# Substitutions in a nanobody directed at a bacterial acylphosphatase

The target, a bacterial acylphosphatase: MADREAHVIVSGRVQGVWFRASTKEAADRVGARGWVRNLPDGRVEALIQGSEEQVRAVIDFMKVGPPGARVEDIQVVWKEPDQVYDSFSITYA

The starting nanobody (VHH), the binder: QVQLVESGGGLVQAGGSLRLSCAASGIILSKVINAWYRQDPGKQRALVARILPSGHINYDDSVKGRFTISRDNAKNTVHLQMNSLKPEDTAVYYCNALRLRLLRDYWGQGTQVTVSS

Structure prediction before any mutation:
Amino acid sequence: MADREAHVIVSGRVQGVWFRASTKEAADRVGARGWVRNLPDGRVEALIQGSEEQVRAVIDFMKVGPPGARVEDIQVVWKEPDQVYDSFSITYA
Amino acid sequence: QVQLVESGGGLVQAGGSLRLSCAASGIILSKVINAWYRQDPGKQRALVARILPSGHINYDDSVKGRFTISRDNAKNTVHLQMNSLKPEDTAVYYCNALRLRLLRDYWGQGTQVTVSS
């Protein structure tokens, strides 16, 4: 099992545009696990687990986002998982 | 223009086998997520098996050990080998190709699989 984990923060017009729902769909469709949430400062934050391919696929989706979004910046930090998620969920800060 | 064409469905006795095939044009299957879904009457399509560009595979628990998804990159086809079939496997099976970055799906027309007791 070669699980990888990425912590991702995106900035721009990323709230109120179905960004979290679309990210969850992308994660579910590739088989990735973790969560996505809105931050009080207007950014979106995600934690993505899976194979490197799975995690990168969700990150690649988040670089663009759904049609209503405008992603101006993306920060990605790779780290070792210390908790295992069994699904991908929308959560709250 | 993307087209997915399924074949191999039909009627089979319980315990039997079927091999579903999906031929693709207008899309390179090895560069996208390929999957088979099933649809029961009155329900939404449910994932049966998925294969990623890397070759990473996932199965629904109900078919694990009995079904095998594979991809032939040279022929641009994806297959579902269905062994030890049960009446509960009766459904319409759909081939799916997904460009994940755009969340854009392509679907075949579906092929009926019927497993008799």

The site spans two helical stretches of the target, one carrying Ser22, Glu25, Ala26, Asp28, Arg29 and Val30, the other Glu53, Gln54, Ala57 and Phe61, along with loop residues Gly31 and Ser51. The binder meets it mainly through CDR2 and CDR3, two of its three variable loops. Numbering is sequential along each chain rather than following an antibody scheme.

Every structure and outcome here is a computational prediction, not an assay result. Each trial makes substitutions in the working design, initially the starting nanobody, and is compared with it.

## Trial 1: L52A+S54A

L52A+S54A gives a large predicted loss. In CDR2, Leu52 rests against the target's Val30, Glu53 and Gln54, while Ser54 hydrogen-bonds to Glu53. The variant cannot be placed reliably. Alanine offers less nonpolar surface and no hydroxyl, so either change could be responsible.

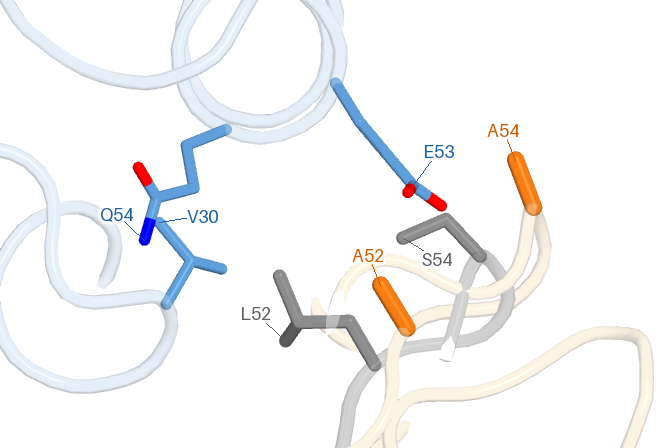
L52A+S54A near target Val30, Glu53 and Gln54, with old side chains gray, new ones orange and target residues blue. Here and below, any dashes link polar atoms that lie close in one sampled model; the discussion ignores those that don't recur across predictions.

## Trial 2: D105N

With D105N, predicted binding is much weaker. Asp105, in CDR3, forms a salt bridge with the target's Arg29, and the variant has no dependable binding geometry. Asparagine is similar in size but neutral, which suggests that the charge matters.

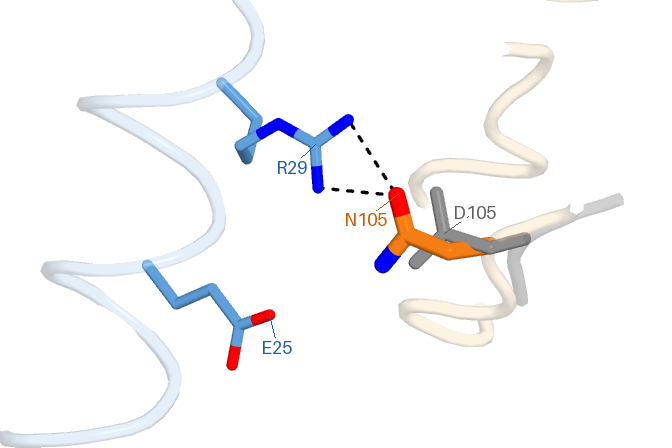
D105N near target Glu25 and Arg29.

## Trial 3: R50D

R50D underperforms badly in silico. Arg50, in CDR2, lies against the target's Val30 and hydrogen-bonds to the backbone of Asp28 and Arg29. The variant's position is uncertain. Backbone carbonyls exposed at a helix end suit a long, positive hydrogen-bond donor, and aspartate is short and negative.

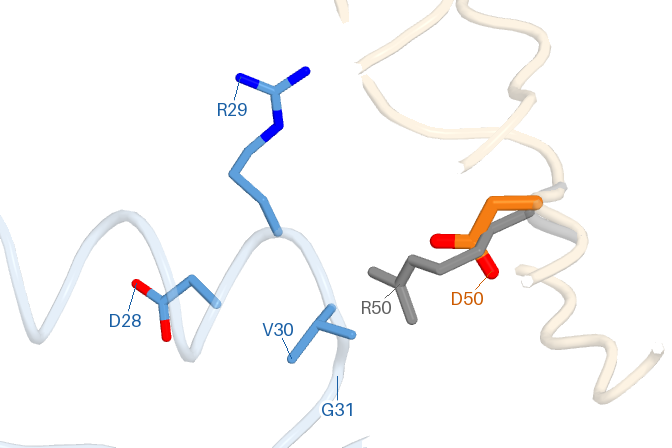
R50D laid onto the earlier design's pose, near target Asp28, Arg29, Val30 and Gly31.

## Trial 4: D105G

D105G is predicted to impair binding. The CDR3 salt bridge to the target's Arg29 disappears, and glycine makes no lasting contact in its place. This again points to the charge, although the contacts do not explain why glycine costs less than asparagine.

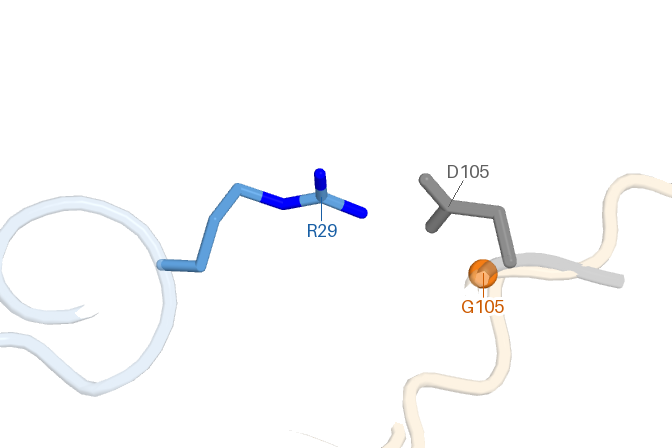
D105G near target Arg29.

## Trial 5: I33E+D105N

Under I33E+D105N, the modelled interaction gets much weaker. Ile33, in CDR1, touches the target's Val30, a nonpolar neighbor ill suited to glutamate, and Asp105 again gives up its charge. No reliable arrangement emerges. Since D105N alone already causes a large predicted loss, the cost of I33E is unknown.

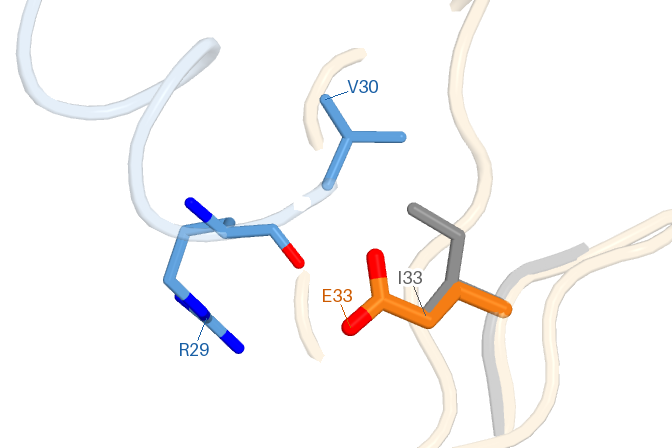
I33E laid onto the earlier design's pose, near target Arg29 and Val30.

## Trial 6: P53Y+H56Y

P53Y+H56Y brings a predicted gain and becomes the working design. Pro53 and His56, in CDR2, only graze the target. Both tyrosines make backbone hydrogen bonds with the target's Glu53, and Tyr56 also lies across Ser51, Glu53 and Gln54. Binder Asn58 gains a hydrogen bond to Gln54, while Leu52 leaves Val30. Broader coverage by an aromatic ring may help, but the two substitutions are not separated here.

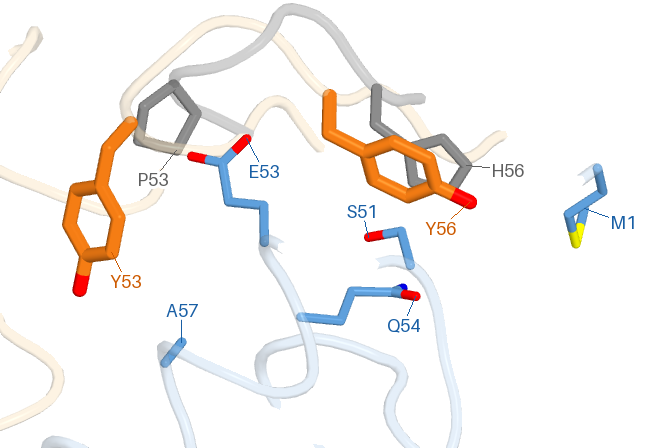
P53Y+H56Y near target Ser51, Glu53, Gln54 and Ala57.

## Trial 7: L52R+G55R

Predicted binding falls sharply with L52R+G55R. In CDR2, Leu52 sits against the target's Glu53 and Gln54, and Gly55 just brushes Glu53. Arginines might seem suited to that glutamate, yet the variant finds no well-defined placement. Crowding at position 52 or lost backbone freedom at 55 could be the reason.

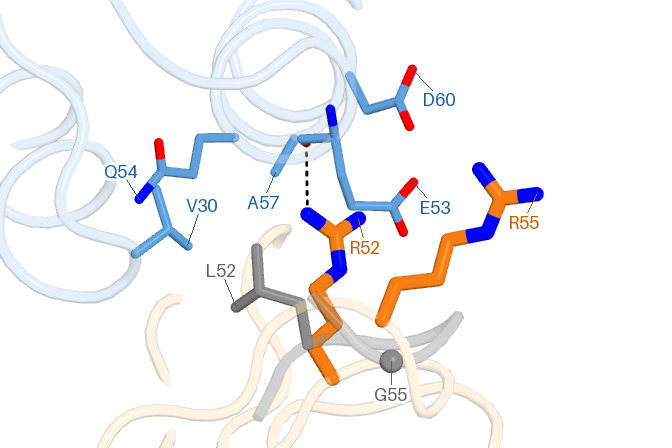
L52R+G55R near target Val30, Glu53, Gln54, Ala57 and Asp60.

## Trial 8: L100E+L103I

L100E+L103I is predicted to impair binding severely. In CDR3, Leu100 covers the target's Ala26, Val30 and Ala57, and Leu103 meets Ser22, Glu25, Ala26 and Phe61. The variant's docking is unresolved. A charge on that nonpolar patch is the likelier problem, though isoleucine's different branching could also spoil the fit.

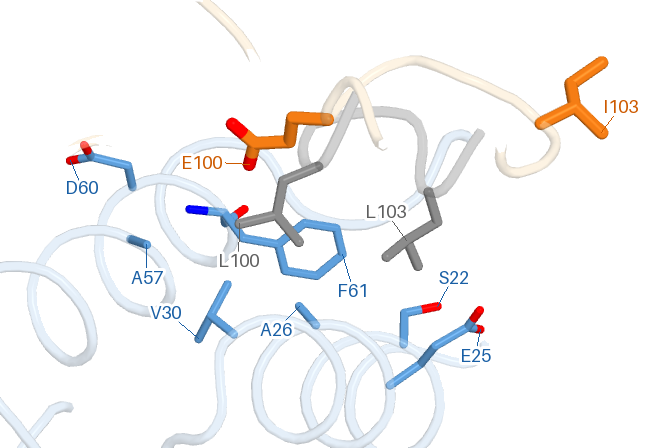
L100E+L103I laid onto the earlier design's pose, near target Ser22, Glu25, Ala26, Val30, Ala57 and Phe61.

## Trial 9: L98F

L98F outperforms the working design in silico and replaces it. Both side chains at this CDR3 position lean on the target's Arg29, but a flat ring may suit arginine better, through stacking or cation–π attraction. CDR2 adjusts too: Arg50 gains a hydrogen bond to the Val30 backbone, and Leu52 returns to Val30. Meanwhile, binder Tyr53 and Ser54 lose their backbone hydrogen bonds with Glu53, and Asn58 its bond to Gln54.

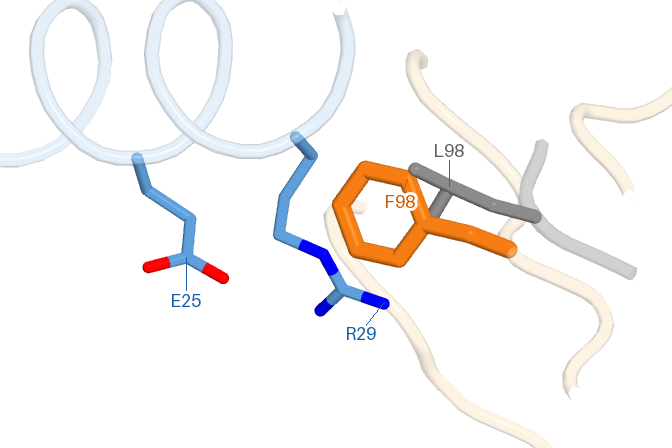
L98F near target Glu25 and Arg29.

## Trial 10: F98D+R101D

F98D+R101D produces a large predicted loss. In CDR3, Phe98 covers the target's Arg29, while Arg101 now hydrogen-bonds to the backbone of Asp60 and Phe61 and touches Phe61 and Val64. The variant has no trustworthy placement. Both aspartates offer less packing surface, and they may be repelled by the target's Glu25 and Asp60.

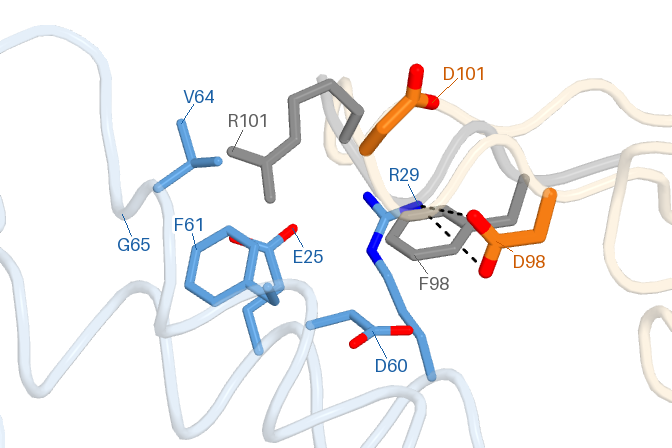
F98D+R101D near target Glu25, Arg29, Asp60, Phe61 and Val64.

## Trial 11: D105R

The modelled interaction gets far weaker with D105R, leaving the binder's position unclear. Asp105 pairs with the target's Arg29 but also lies near the like-charged Glu25. Reversing this CDR3 charge could relieve that repulsion, yet it sets arginine against arginine. All three replacements tried here suggest that the salt bridge takes priority.

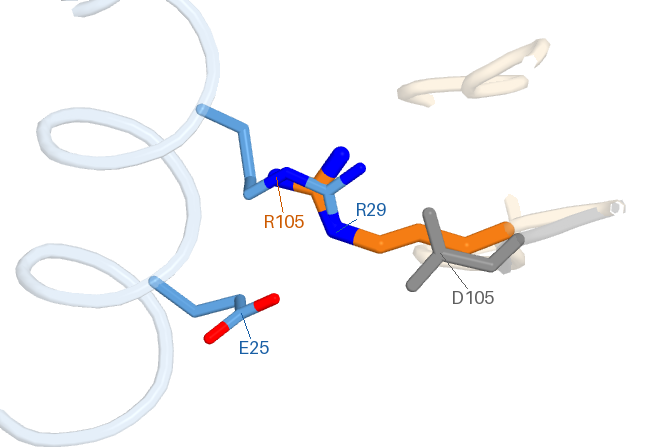
D105R laid onto the earlier design's pose, near target Glu25 and Arg29.

## Trial 12: S54R

With S54R, predicted binding is stronger, and the substitution is kept. By now Ser54, in CDR2, hardly reaches the target's Glu53. Arg54 lies against it and makes a backbone hydrogen bond, and binder Tyr53 and Tyr56 regain theirs, although Arg50 loses its bond to the Val30 backbone. Added length and a complementary charge plausibly help, even though no salt bridge appears.

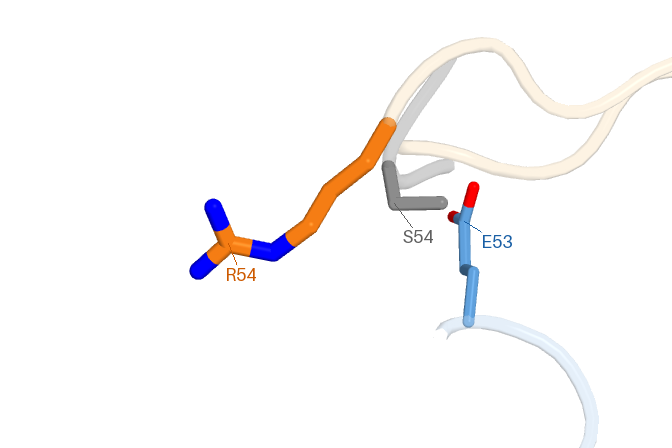
S54R near target Glu53.

## Trial 13: L52K+R54T

L52K+R54T underperforms by a wide margin in silico. In CDR2, Leu52 spans the target's Val30, Glu53 and Gln54, and Arg54 lies along Glu53. The variant cannot be positioned with confidence. Lysine brings charge near Val30, and threonine lacks arginine's reach, so both are plausible causes.

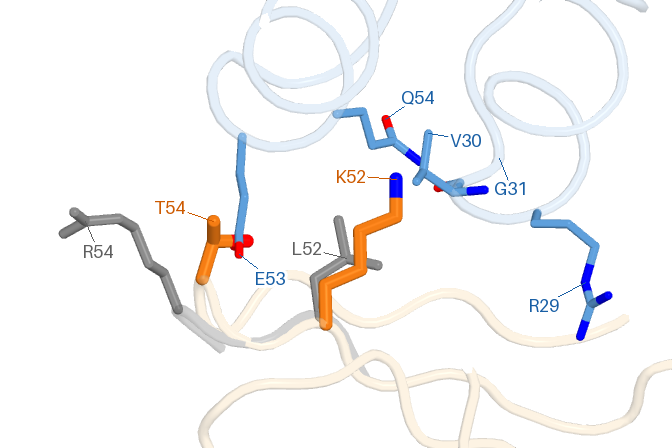
L52K+R54T laid onto the earlier design's pose, near target Val30, Glu53 and Gln54.

## Trial 14: Y56S+F98L

Y56S+F98L leaves predicted binding about the same, so the working design stands. In CDR2, Ser56 gives up tyrosine's contacts with the target's Ser51 and Gln54, but stays against Glu53, keeps the backbone hydrogen bond and adds a side-chain one. In CDR3, Leu98 still touches Arg29. Because L98F earlier gave a predicted gain, serine may be offsetting its reversal, or the ring may matter less in this background.

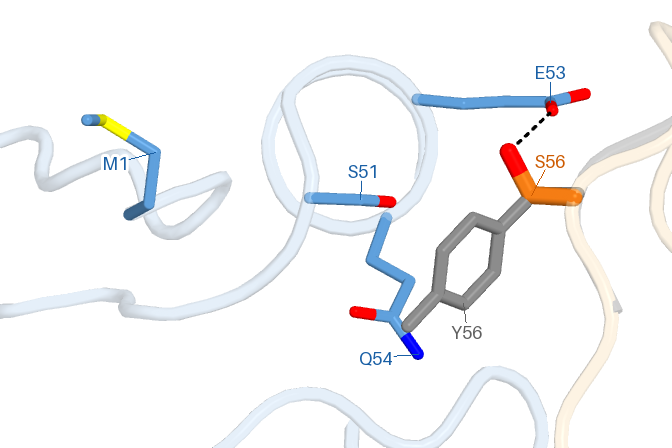
Y56S near target Ser51, Glu53 and Gln54.

## Trial 15: Y53P+N58T

Y53P+N58T is predicted to improve binding and is carried forward. In CDR2, restoring Pro53 sacrifices a backbone hydrogen bond with the target's Glu53, and Thr58, like Asn58, only skims Gln54. Binder Arg50 trades a backbone bond to Asp28 for one to Val30. These contacts do not explain the result; proline might stiffen the loop, but neither substitution is tested alone.

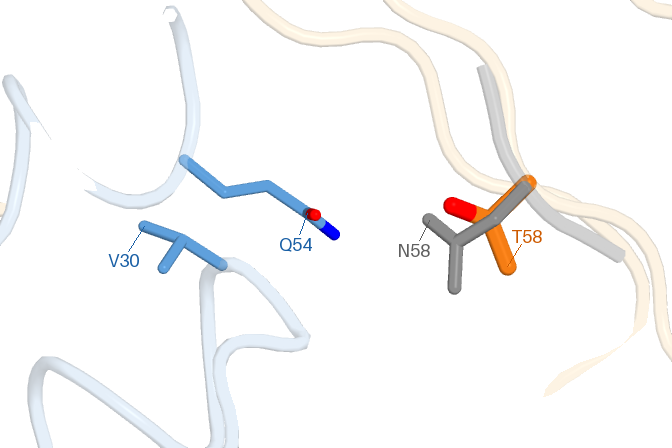
N58T near target Val30 and Gln54.

## Trial 16: P53L+F98Y

A large predicted loss follows P53L+F98Y. In CDR2, Leu53 makes a backbone hydrogen bond with the target's Glu53, which proline only grazes. In CDR3, Tyr98 stays against Arg29 and adds a hydrogen bond to Glu25. However, binder Ile33 loses contact with Val30. The contacts say little about so large a drop, but they show that new hydrogen bonds do not guarantee a better prediction.

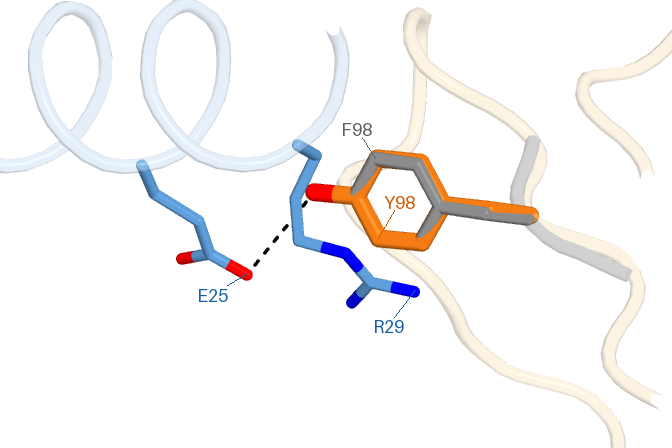
F98Y near target Glu25 and Arg29.

## Trial 17: L100R

L100R makes the modelled interaction much weaker. Leu100, in CDR3, covers the target's Ala26, Val30 and Ala57, whereas arginine keeps only Ala57, and binder Leu52 also loses Val30. This single substitution, consistent with the earlier glutamate-containing variant, suggests that the patch wants a nonpolar partner.

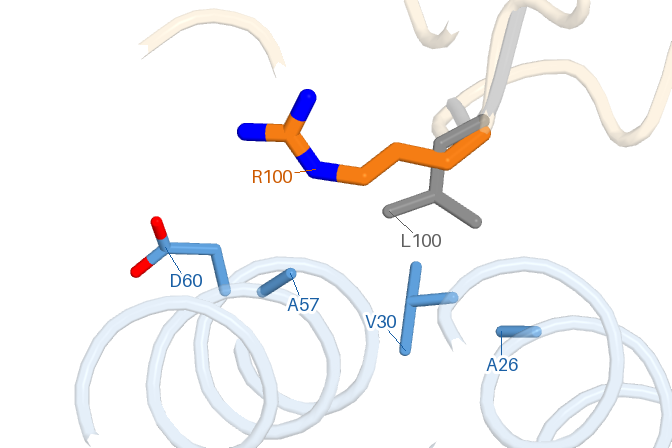
L100R near target Ala26, Val30, Ala57 and Asp60.

## The final design

The best design overall comes from trial 15: QVQLVESGGGLVQAGGSLRLSCAASGIILSKVINAWYRQDPGKQRALVARILPRGYITYDDSVKGRFTISRDNAKNTVHLQMNSLKPEDTAVYYCNAFRLRLLRDYWGQGTQVTVSS

It differs from the start by S54R+H56Y+N58T+L98F, with position 53 back to proline. Its predicted binding is far stronger than the starting nanobody's, and its interface is modelled with confidence.

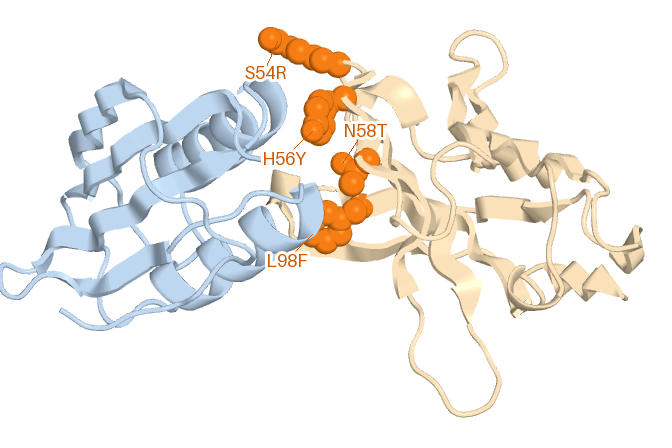
The final complex, with the target pale blue, the binder pale orange and side chains that differ from the start as orange spheres.

## What this target wants from a binder

The predictions favor nonpolar cover for the target's Ala26, Val30 and Ala57. Binder Leu100 has the clearest support, with Ile33 and Leu52 also meeting Val30, and Leu103 extending to Phe61. Those three are changed only in pairs, so their individual importance is less certain.

Around the target's Arg29, the predictions favor a negative charge at binder position 105 and a hydrophobic side chain at 98, preferably phenylalanine, though leucine serves alongside Ser56. Binder Asn96 adds a hydrogen bond, and Arg50 supplies a long, positive donor to the backbone of Arg29 and Val30.

At the target's Glu53, they favor a close-lying CDR2, with backbone hydrogen bonds from positions 54 to 56 and arginine at 54. Position 56 appears to accept tyrosine or serine, while Pro53 and Thr58 are supported as a pair.

The models argue against removing the negative charge at binder position 105, reversing the charge at 50, or placing a charge at 100. They also caution against shrinking or charging Leu52, and against gaining hydrogen bonds at the expense of packing around the target's Val30.